The target is peptidase M20 domain-containing protein C757.05c from Schizosaccharomyces pombe.

Target sequence: GPLNFGYLSWGQHSILEQDSVQLISHQSLLPAGDNLISLHKSLVEIESLGGNEVNVSDFLKSYLESKGLTVELQRVSSNPTVRDNVYAYLGSQRNTKVVLTSHIDTVNPFLPYYIEGDKIHGRGSCDAKSSVAAQIFAMLELMSEGKVQEGDLSLLFVVGEEIDGIGMKTVANKLNADWEVAIFGEPTENKLGVGHKGNFRFDVYAHGKACHSGYPQEGFSAIEFLLRQCVKLMDTDLPKSKLLGPSTINIGTIEGGAAANILAAEAKAEVFIRVAEDIETIRDIAEDLFDTEHSEIKVIQYSPPQYLDYDIPGMDTVVLAYATDIPYLSDRKMKIYLFGPGSIREAHGPNEYVTFSQLFEGLNGYKRMVMYNLR

Starting minibinder sequence: DKVEIEVTYNGRTYEYYFETPEKAIRFIKMLLRRLAKRGAKEVTITVTSEDPEELERLAEEIKEALEKLGYKSVEITVEGNKVTITAKE

The predicted pose of the binder on its target:
């Protein structure tokens, strides 16, 4: 088949040892070409740009049912388009000890599937259809090995992670399934994410009183005020986390004024703080500096940092700079892991790819994580 | 010289990490003033340091800051390389 190359054949050509049920009845093995790489190909070839996920949800329902799983489609929205989360488990027990979860939407634009050397290209090939495929095969292999049974493990695939988070919001509010452990799939280069920083983004609008610059006592410079307050912010020692590193401040834009000989009546800055710890105190600091008689703040983004479980022996760890859907479930009393194939550095770009070895290592990683947590 | 501090208020615990005790105390004093202004009725601070002199100094400075802010009950518990300071209004 199409997988006879790579590392000189990625193991063996016989599929009997990986899925004995698959070879006993080939009429029940739909779709054809049933291995990790062919599933990944099928997922990547289905366009699922954010807001347009229905075809991949329908594919997953059919695929997972063909493997003997019970599948629920959870309606997230019907307007303007149907958008369904996919929840799958063995038998009738909807509550499981472990859930493997990832998102099925991708960023724009669609990029076609192709293989070049050891790289599998396509939109979503890394983020996050690599995790989806690896998680599915982790479950299927553990089932065929007799290592998981009803109540042990489920799969949860959600819409909208890259745009609005509506899929996981709907899970949190309405799925009504309980888990002791959730394993989220995102590109972490097959390392355990220890957490990710929060996001505090805000605009500052400063107001002054225009006058001739030769008589500054007759006015108030919005630019001078804004600059001084921005320097005070940059000089503030913001919280630092042992696991996540420092909080960082970026004054992304600054503008104002009309002419060199006129005190500025208006000024604006756009500020983005990557939050390592204690977003509430960082907000208090920003409000003290900028919510004054001379200025106000407009909050654009406000999400606290997320800390994760990483207690699996022998697995490397990483701090992540990107946000995930994890916060929608962070109030639950459960372990939460983050792990998946590939690098975020390539994931949203024009040359998105994942490698064959990253996929298989991801598969093995998910199996290891599931077995660790079923003890 | 690195210092770890945990602060608990309103049922949430925050973990901080500092390169020097000077940065730690500067931040913690600022934080405690803000928590008091927000009306925090009880604050728990746990300081971890491998330097006993540094641990004692940080604990004393935190206690003084809390008392200055008007907390009427400030209790200190020592356990190995950790000091826990609990303040109530």
């Amino acid at each position: 088949g199409p997988l006879n190359f790579g590392y000189l054949s990625w193991g063996q050509h016989s599929i009997l040892e990986q899925d004995s049920v698959q070879l006993i009845s080939h009429q029940s093995l739909l779709p054809a070409g049933d291995n990790l790489i062919s599933l990944h190909k099928s997922l990547v070839e289905i366009e699922s740009l954010g807001g347009n996920e229905v075809n991949v949800s329908d594919f997953l329902k059919s695929y997972l049912e063909s493997k003997g799983l019970t599948v629920e489609l959870q309606r997230v929205s019907s307007n303007p388009t149907v958008r369904d989360n996919v929840y799958a488990y063995l038998g009738s027990q909807r509550n499981t000890k472990v859930v493997l979860t990832s998102h099925i939407d991708t960023v724009n634009p669609f990029l076609p599937y192709y293989i070049e050397g050891d790289k599998i290209h396509g939109r979503g090939s890394c983020d996050a259809k690599s995790s989806v495929a690896a998680q599915i095969f982790a479950m299927l292999e553990l089932m065929s090995e007799g290592k998981v049974q009803e109540g042990d493990l489920s799969l949860l695939f959600v819409v909208g992670e890259e745009i609005d988070g509506i899929g996981m919001k709907t899970v949190a509010n309405k799925l009504n399934a309980d888990w002791e452990v959730a394993i989220f799939g995102e590109p972490t280069e097959n390392k355990l994410g220890v957490g990710h920083k929060g996001n505090f983004r805000f605009d500052v609008y400063a107001h002054g009183k225009a006058c001739h610059s030769g008589y500054p006592q007759e006015g108030f410079s919005a630019i001078e005020f804004l600059l001084r307050q921005c320097v005070k912010l940059m000089d503030t020692d913001l919280p630092k986390s042992k696991l996540l590193g420092p909080s960082t401040i970026n004054i992304g834009t600054i503008e104002g004024g009309a002419a060199a000989n006129i005190l500025a009546a208006e000024a604006k800055a756009e500020v983005f703080i990557r939050v390592a710890e204690d977003i509430e105190t960082i907000r208090d600091i920003a409000e003290d500096l900028f919510d004054t008689e001379h200025s106000e703040i407009k909050v654009i983004q406000y999400s606290p940092p997320q800390y994760l479980d990483y207690d699996i022996p022998g697995m490397d760890t990483v701090v992540l700079a990107y946000a995930t859907d994890i916060p929608y479930l962070s109030d639950r009393k459960m372990k939460i892991y983050l792990f998946g194939p590939g690098s975020i550095r390539e994931a949203h770009g024009p040359n998105e790819y994942v490698t064959f070895s990253q996929l298989f290592e991801g598969l093995n990683g998910y199996k290891r994580m599931v077995m660790y947590n079923l003890r | 010289d690195k210092v770890e501090i945990e602060v608990t208020y309103n049922g949430r615990t925050y973990e901080y990490y500092f390169e020097t005790p000077e940065k730690a105390i500067r931040f913690i004093k600022m934080l405690l003033r803000r928590l008091a202004k927000r009306g925090a009725k009880e604050v728990t601070i746990t300081v971890t340091s491998e330097d006993p002199e540094e641990l004692e100094r940080l604990a004393e400075e935190i206690k003084e800051a809390l008392e200055k802010l008007g907390y009427k009950s400030v209790e200190i518990t020592v356990e190995g390389n950790k000091v826990t300071i609990t303040a109530k209004e």

Every structure and outcome here is predicted by computation, not measured in an assay.

## Variant 1

Problem: Relative to the starting design, our first reference, is the predicted effect of K23H/L35I on affinity enhancing, neutral or detrimental?

Solution: Neutral. In the binder's first helix, K23 only grazes target D237, whereas H23 rests against it. Position 35 makes no lasting target contact as either residue. Binder Y14 and M30 each lose some packing, perhaps offsetting the gain. The reference stands.

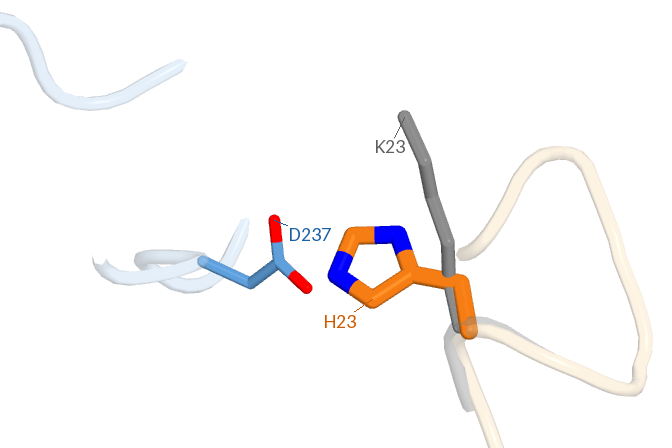
K23H beside target D237, with the old side chain gray, the new one orange and the target blue. Here and below, any dashes link polar atoms that lie close in one sampled model; the discussion ignores those that don't recur across predictions.

## Variant 2

Problem: Would Y14N/M30L be expected to lose grip on the target?

Solution: Yes, its predicted grip loosens. In the reference, binder Y14 lies against target E277 and D278, and binder M30 against target T281 and I285. Shorter side chains may cover these surfaces less well, but the variant cannot be placed reliably, so its contacts are unknown. Neither replacement is kept.

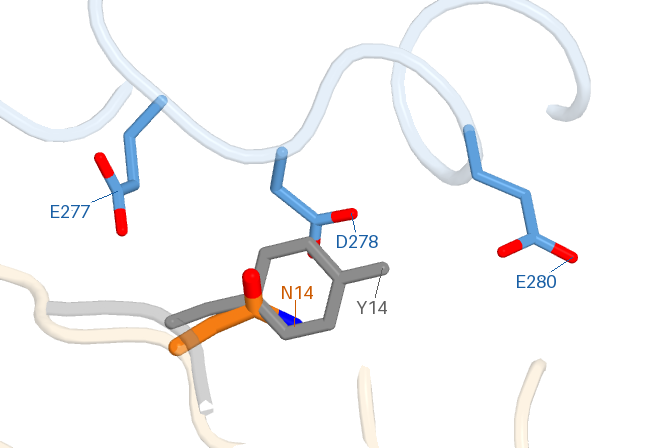
Y14N with target E277, D278 and E280.

## Variant 3

Problem: Up, down or flat: where does Y17E/L35I send predicted binding?

Solution: Down. Y17, on the binder's second strand, pairs backbones with target K240 and lies along K240, S241 and K242. Glutamate might seem suited to those lysines, yet no dependable pose emerges. Since L35I is tolerated in variant 1, losing the ring is the likelier cause. The reference stays.

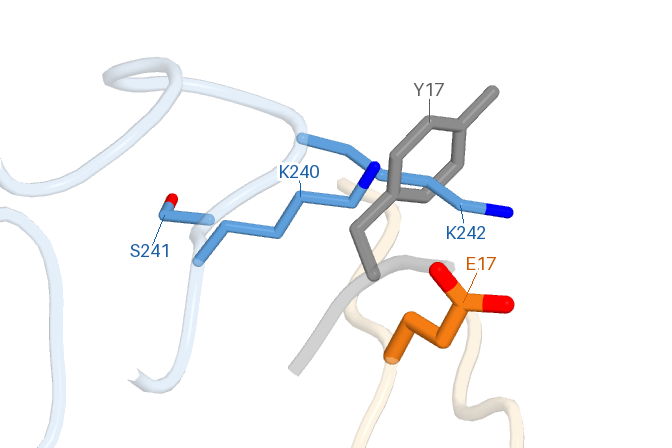
Y17E with target K240, S241 and K242.

## Variant 4

Problem: Would Y16W/L35I be predicted to mature affinity?

Solution: No, modelled affinity erodes. Binder Y16, also on the second strand, sits against target P239, E277 and D278 and hydrogen-bonds to D278. Tryptophan is bulkier and lacks the hydroxyl, which may explain the loss, though the new pose is too uncertain to tell. The variant is dropped.

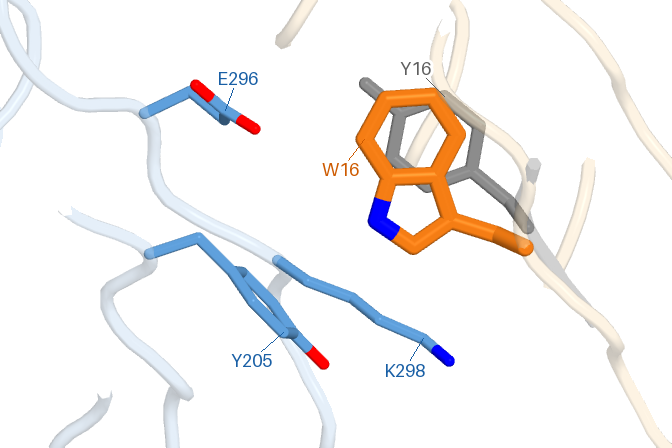
Y16W, with the old binder laid onto the new pose, near target Y205, E296 and K298.

## Variant 5

Problem: Does E19D/L35I do anything to predicted binding at all?

Solution: Not really, it is neutral. Binder loop residue 19 touches target K240 and forms a salt bridge with it as either glutamate or aspartate, so the shorter acid apparently reaches well enough. A new bridge from binder R12 to target E280 brings no clear benefit. The reference is unchanged.

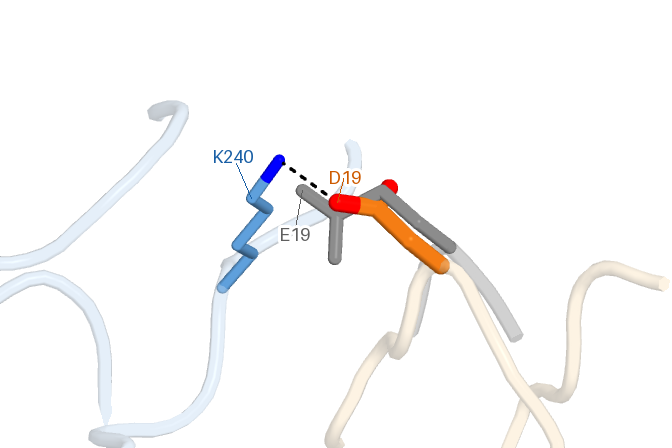
E19D beside target K240.

## Variant 6

Problem: Classify the computed effect of F27W/M30L/L35I on affinity: enhancing, neutral or detrimental?

Solution: Enhancing. On the binder's first helix, F27 meets only target P239, while W27 also reaches L238, D278, T281 and I285. Binder L30 keeps methionine's contact with target I285 but loses T281, and binder I35 remains outside the interface. The larger ring plausibly fills the space between the target's loop and helix, although it is not tested alone. This variant becomes the reference.

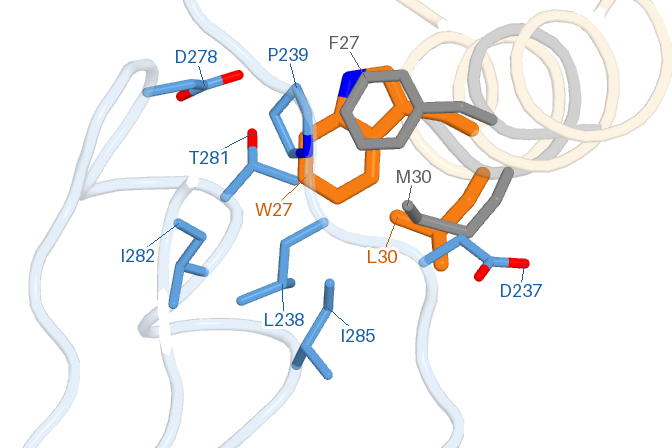
F27W and M30L with target D237, L238, P239, D278, T281, I282 and I285.

## Variant 7

Problem: If W27F/L31I/I35F were made, would its grip be expected to slip?

Solution: Yes, the predicted grip is far looser, and no trustworthy pose is found. The variant gives up binder W27's broad packing and branches the side chain closer to the backbone at binder position 31, which meets target T281 in the reference. It also adds bulk at binder position 35. Any of these could contribute, and none is kept.

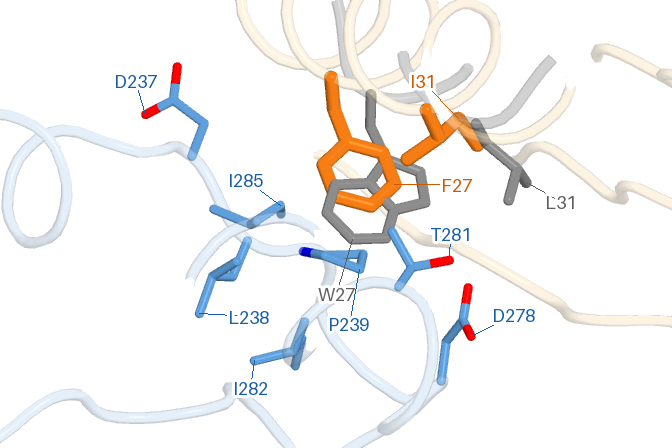
W27F and L31I with target residues including L238, P239, D278, T281 and I285.

## Variant 8

Problem: Does K2E/T20N/K37R move computed binding up, move it down or leave it flat?

Solution: Up. Binder K37, on the first helix, has no regular partner, but R37 forms a salt bridge with target D288, perhaps helped by arginine's broad charged tip. Binder positions 2 and 20 stay off the target, and binder E15 loses a backbone hydrogen bond to target E277. The bridge is a plausible but unproven cause. All three replacements enter the reference.

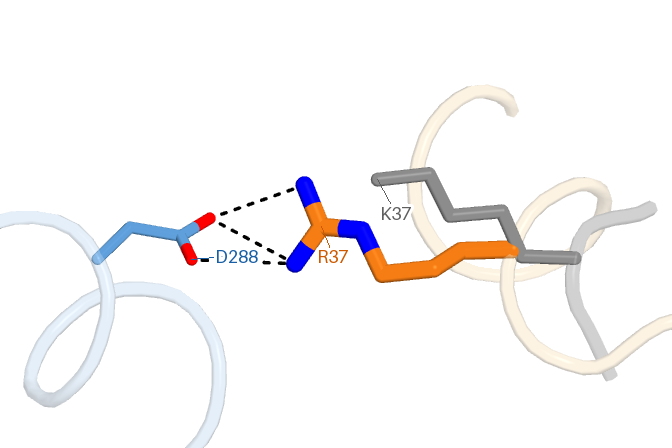
K37R beside target D288.

## Variant 9

Problem: Would W27F/T44I/T86V count as affinity-maturing in the prediction?

Solution: No, predicted affinity erodes sharply, leaving the binder's placement uncertain. Binder T44 and T86 sit on strands without steady target contacts, whereas W27 spans target L238, P239, D278, T281, I282 and I285. Shrinking that ring is the natural suspect in this setting, though the strand replacements could affect the fold. The reference holds.

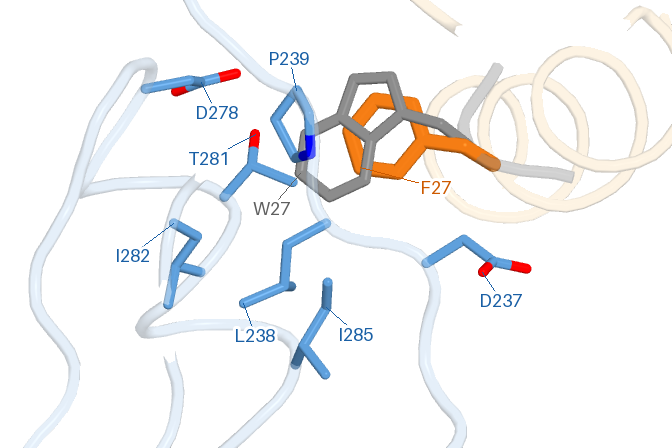
W27F with target D237, L238, P239, D278, T281, I282 and I285.

## Variant 10

Problem: Does N20T/R26Y/W27F/L30I make any difference to modelled binding?

Solution: Yes, predicted binding strengthens, and the pose shifts. Binder R26's salt bridge with target D237 gives way to Y26, which lies against target T236, I285 and L289 and hydrogen-bonds to D288. Binder T20, unlike N20 before it, engages target D237 through packing and a backbone hydrogen bond. Binder I30 touches target T281, D284 and D288 as well as I285, leucine's only partner.

Binder F27 still reaches target P239, D278, T281 and I285. W27F accompanies two large losses earlier, so the new neighbours and shifted pose may be what make the smaller ring sufficient. The four replacements pass into the reference together.

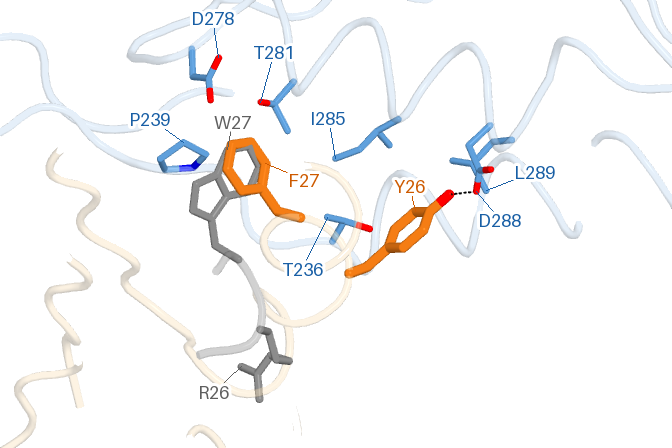
W27F and R26Y with target T236, P239, D278, T281, I285, D288 and L289.

## Variant 11

Problem: Answer with up, down or flat: how does R12E/E54A affect predicted binding?

Solution: Flat. Binder R12 has already lost its bridge to target E280 in the shifted pose, and E12 finds no partner either. Position 54, on the binder's second helix, stays clear of the target. That probably explains why the charge changes matter little. The reference is retained.

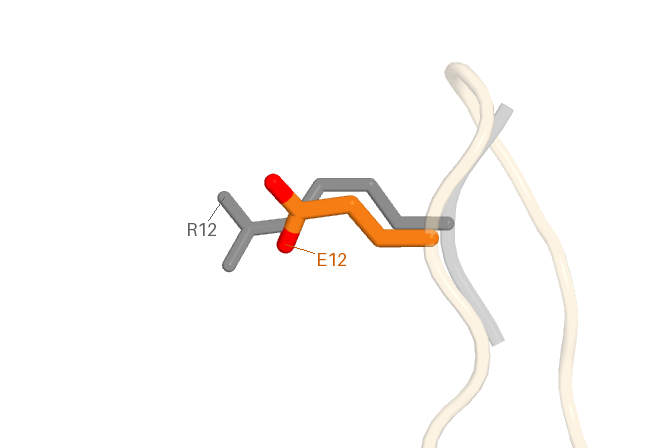
R12E, with no target residue close enough to be drawn.

## Variant 12

Problem: Is I5F/T20N/T86V expected to be an affinity-maturing change?

Solution: No, computed affinity stays flat. Binder strand positions 5 and 86 make no sustained target contact before or after. Binder N20 preserves threonine's packing and backbone hydrogen bond with target D237, suggesting that either small polar residue serves in this pose. Nothing is carried forward.

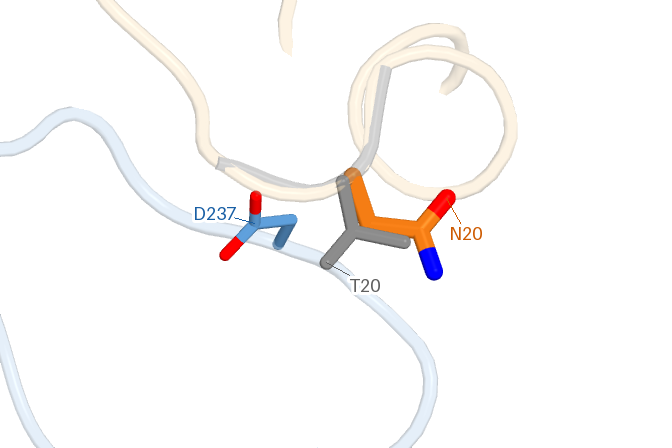
T20N beside target D237.

## Variant 13

Problem: Does T20N/L31Y alter predicted binding at all?

Solution: Yes, predicted binding weakens greatly. T20N is tolerated in variant 12, which points to L31Y. Binder L31 only brushes target D278 and T281, and a large polar ring there may crowd the interface or the binder's own core. Without a reliable pose, the contacts cannot settle this. The reference remains.

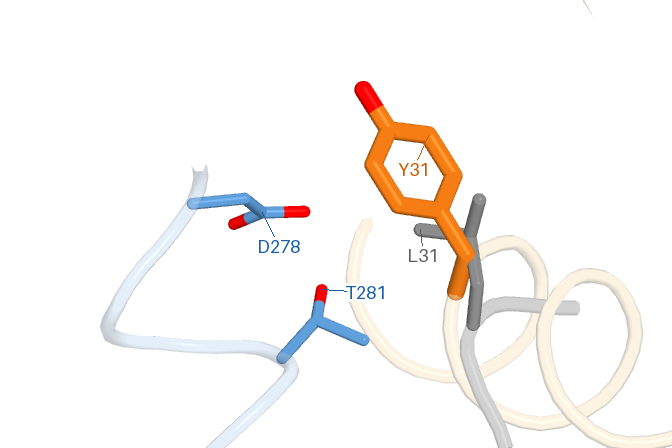
L31Y with target D278 and T281.

## Variant 14

Problem: Is A24S enhancing, neutral or detrimental for modelled affinity?

Solution: Neutral. Alanine and serine both just skim target D237 from the binder's first helix. The added hydroxyl gains no hydrogen bond to the target and seems small enough to be accommodated. The reference keeps alanine.

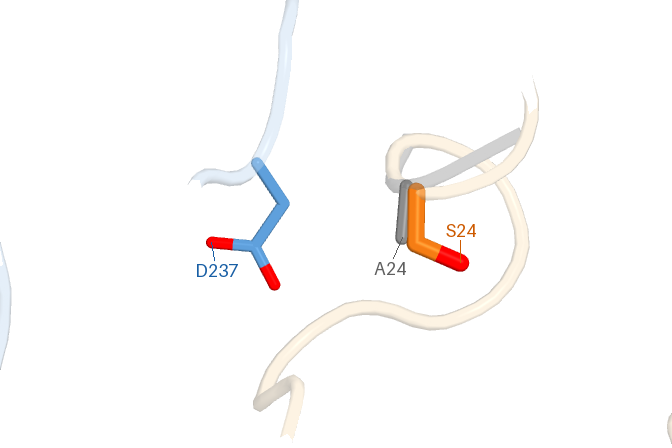
A24S beside target D237.

## Variant 15

Problem: Would E22R/Y26W/R37K be predicted to lose grip on the target?

Solution: Yes, the computed grip loosens. Binder W26 retains tyrosine's packing against target T236, I285 and L289 but loses the hydrogen bond to D288. Binder R34 also loses its bridge to target D278 and hydrogen bond to T281. Binder positions 22 and 37 lack steady target partners in both designs, so Y26W is the likeliest cause. The variant is set aside.

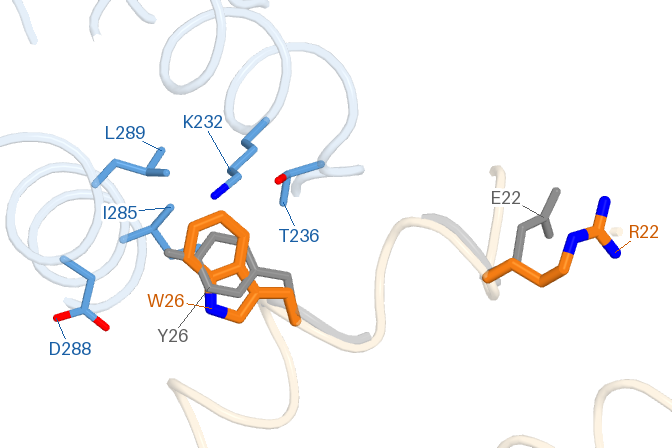
Y26W and E22R with target K232, T236, I285, D288 and L289.

## What the predictions favor

The best design is variant 10, predicted to bind far better than the start. Its net replacements are K2E/R26Y/M30I/L35I/K37R.

Final sequence: DEVEIEVTYNGRTYEYYFETPEKAIYFIKILLRRIARRGAKEVTITVTSEDPEELERLAEEIKEALEKLGYKSVEITVEGNKVTITAKE

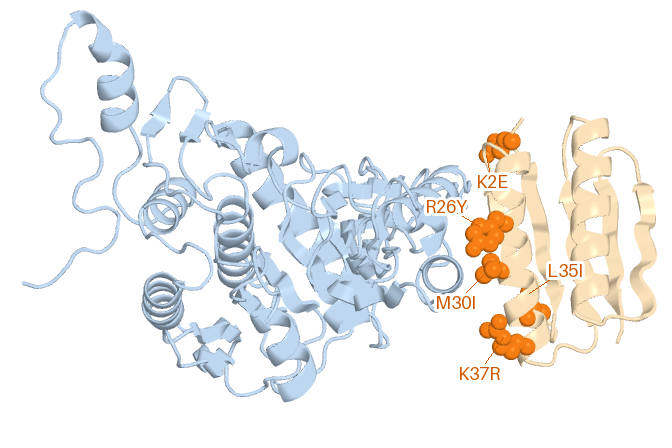
The final complex, with the target pale blue, the binder pale orange and side chains that differ from the start as orange spheres.

Along the target loop from D237 to K242, the predictions favor an aromatic binder strand. Binder Y16 covers target P239 and hydrogen-bonds to D278, binder Y17 pairs backbones with target K240, and binder F18 lies against target D237 to P239. In the adjoining binder loop, either acid suits position 19, and threonine or asparagine suits position 20.

Against the target helix, they favor binder tyrosine at 26, offering both packing and a hydrogen bond, with an aromatic ring at 27 and isoleucine at 30. The ring at 27 is best chosen with its neighbours: tryptophan appears preferable beside R26 and L30, while phenylalanine serves beside Y26 and I30. Around this patch, binder R33, R34 and R38 supply positive charge for target D278, E280, D284 and D288.

The predicted losses, all from combined replacements, argue for avoiding tryptophan at binder positions 16 and 26, glutamate at 17, and tyrosine at 31, with weaker evidence against asparagine at 14 and isoleucine at 31.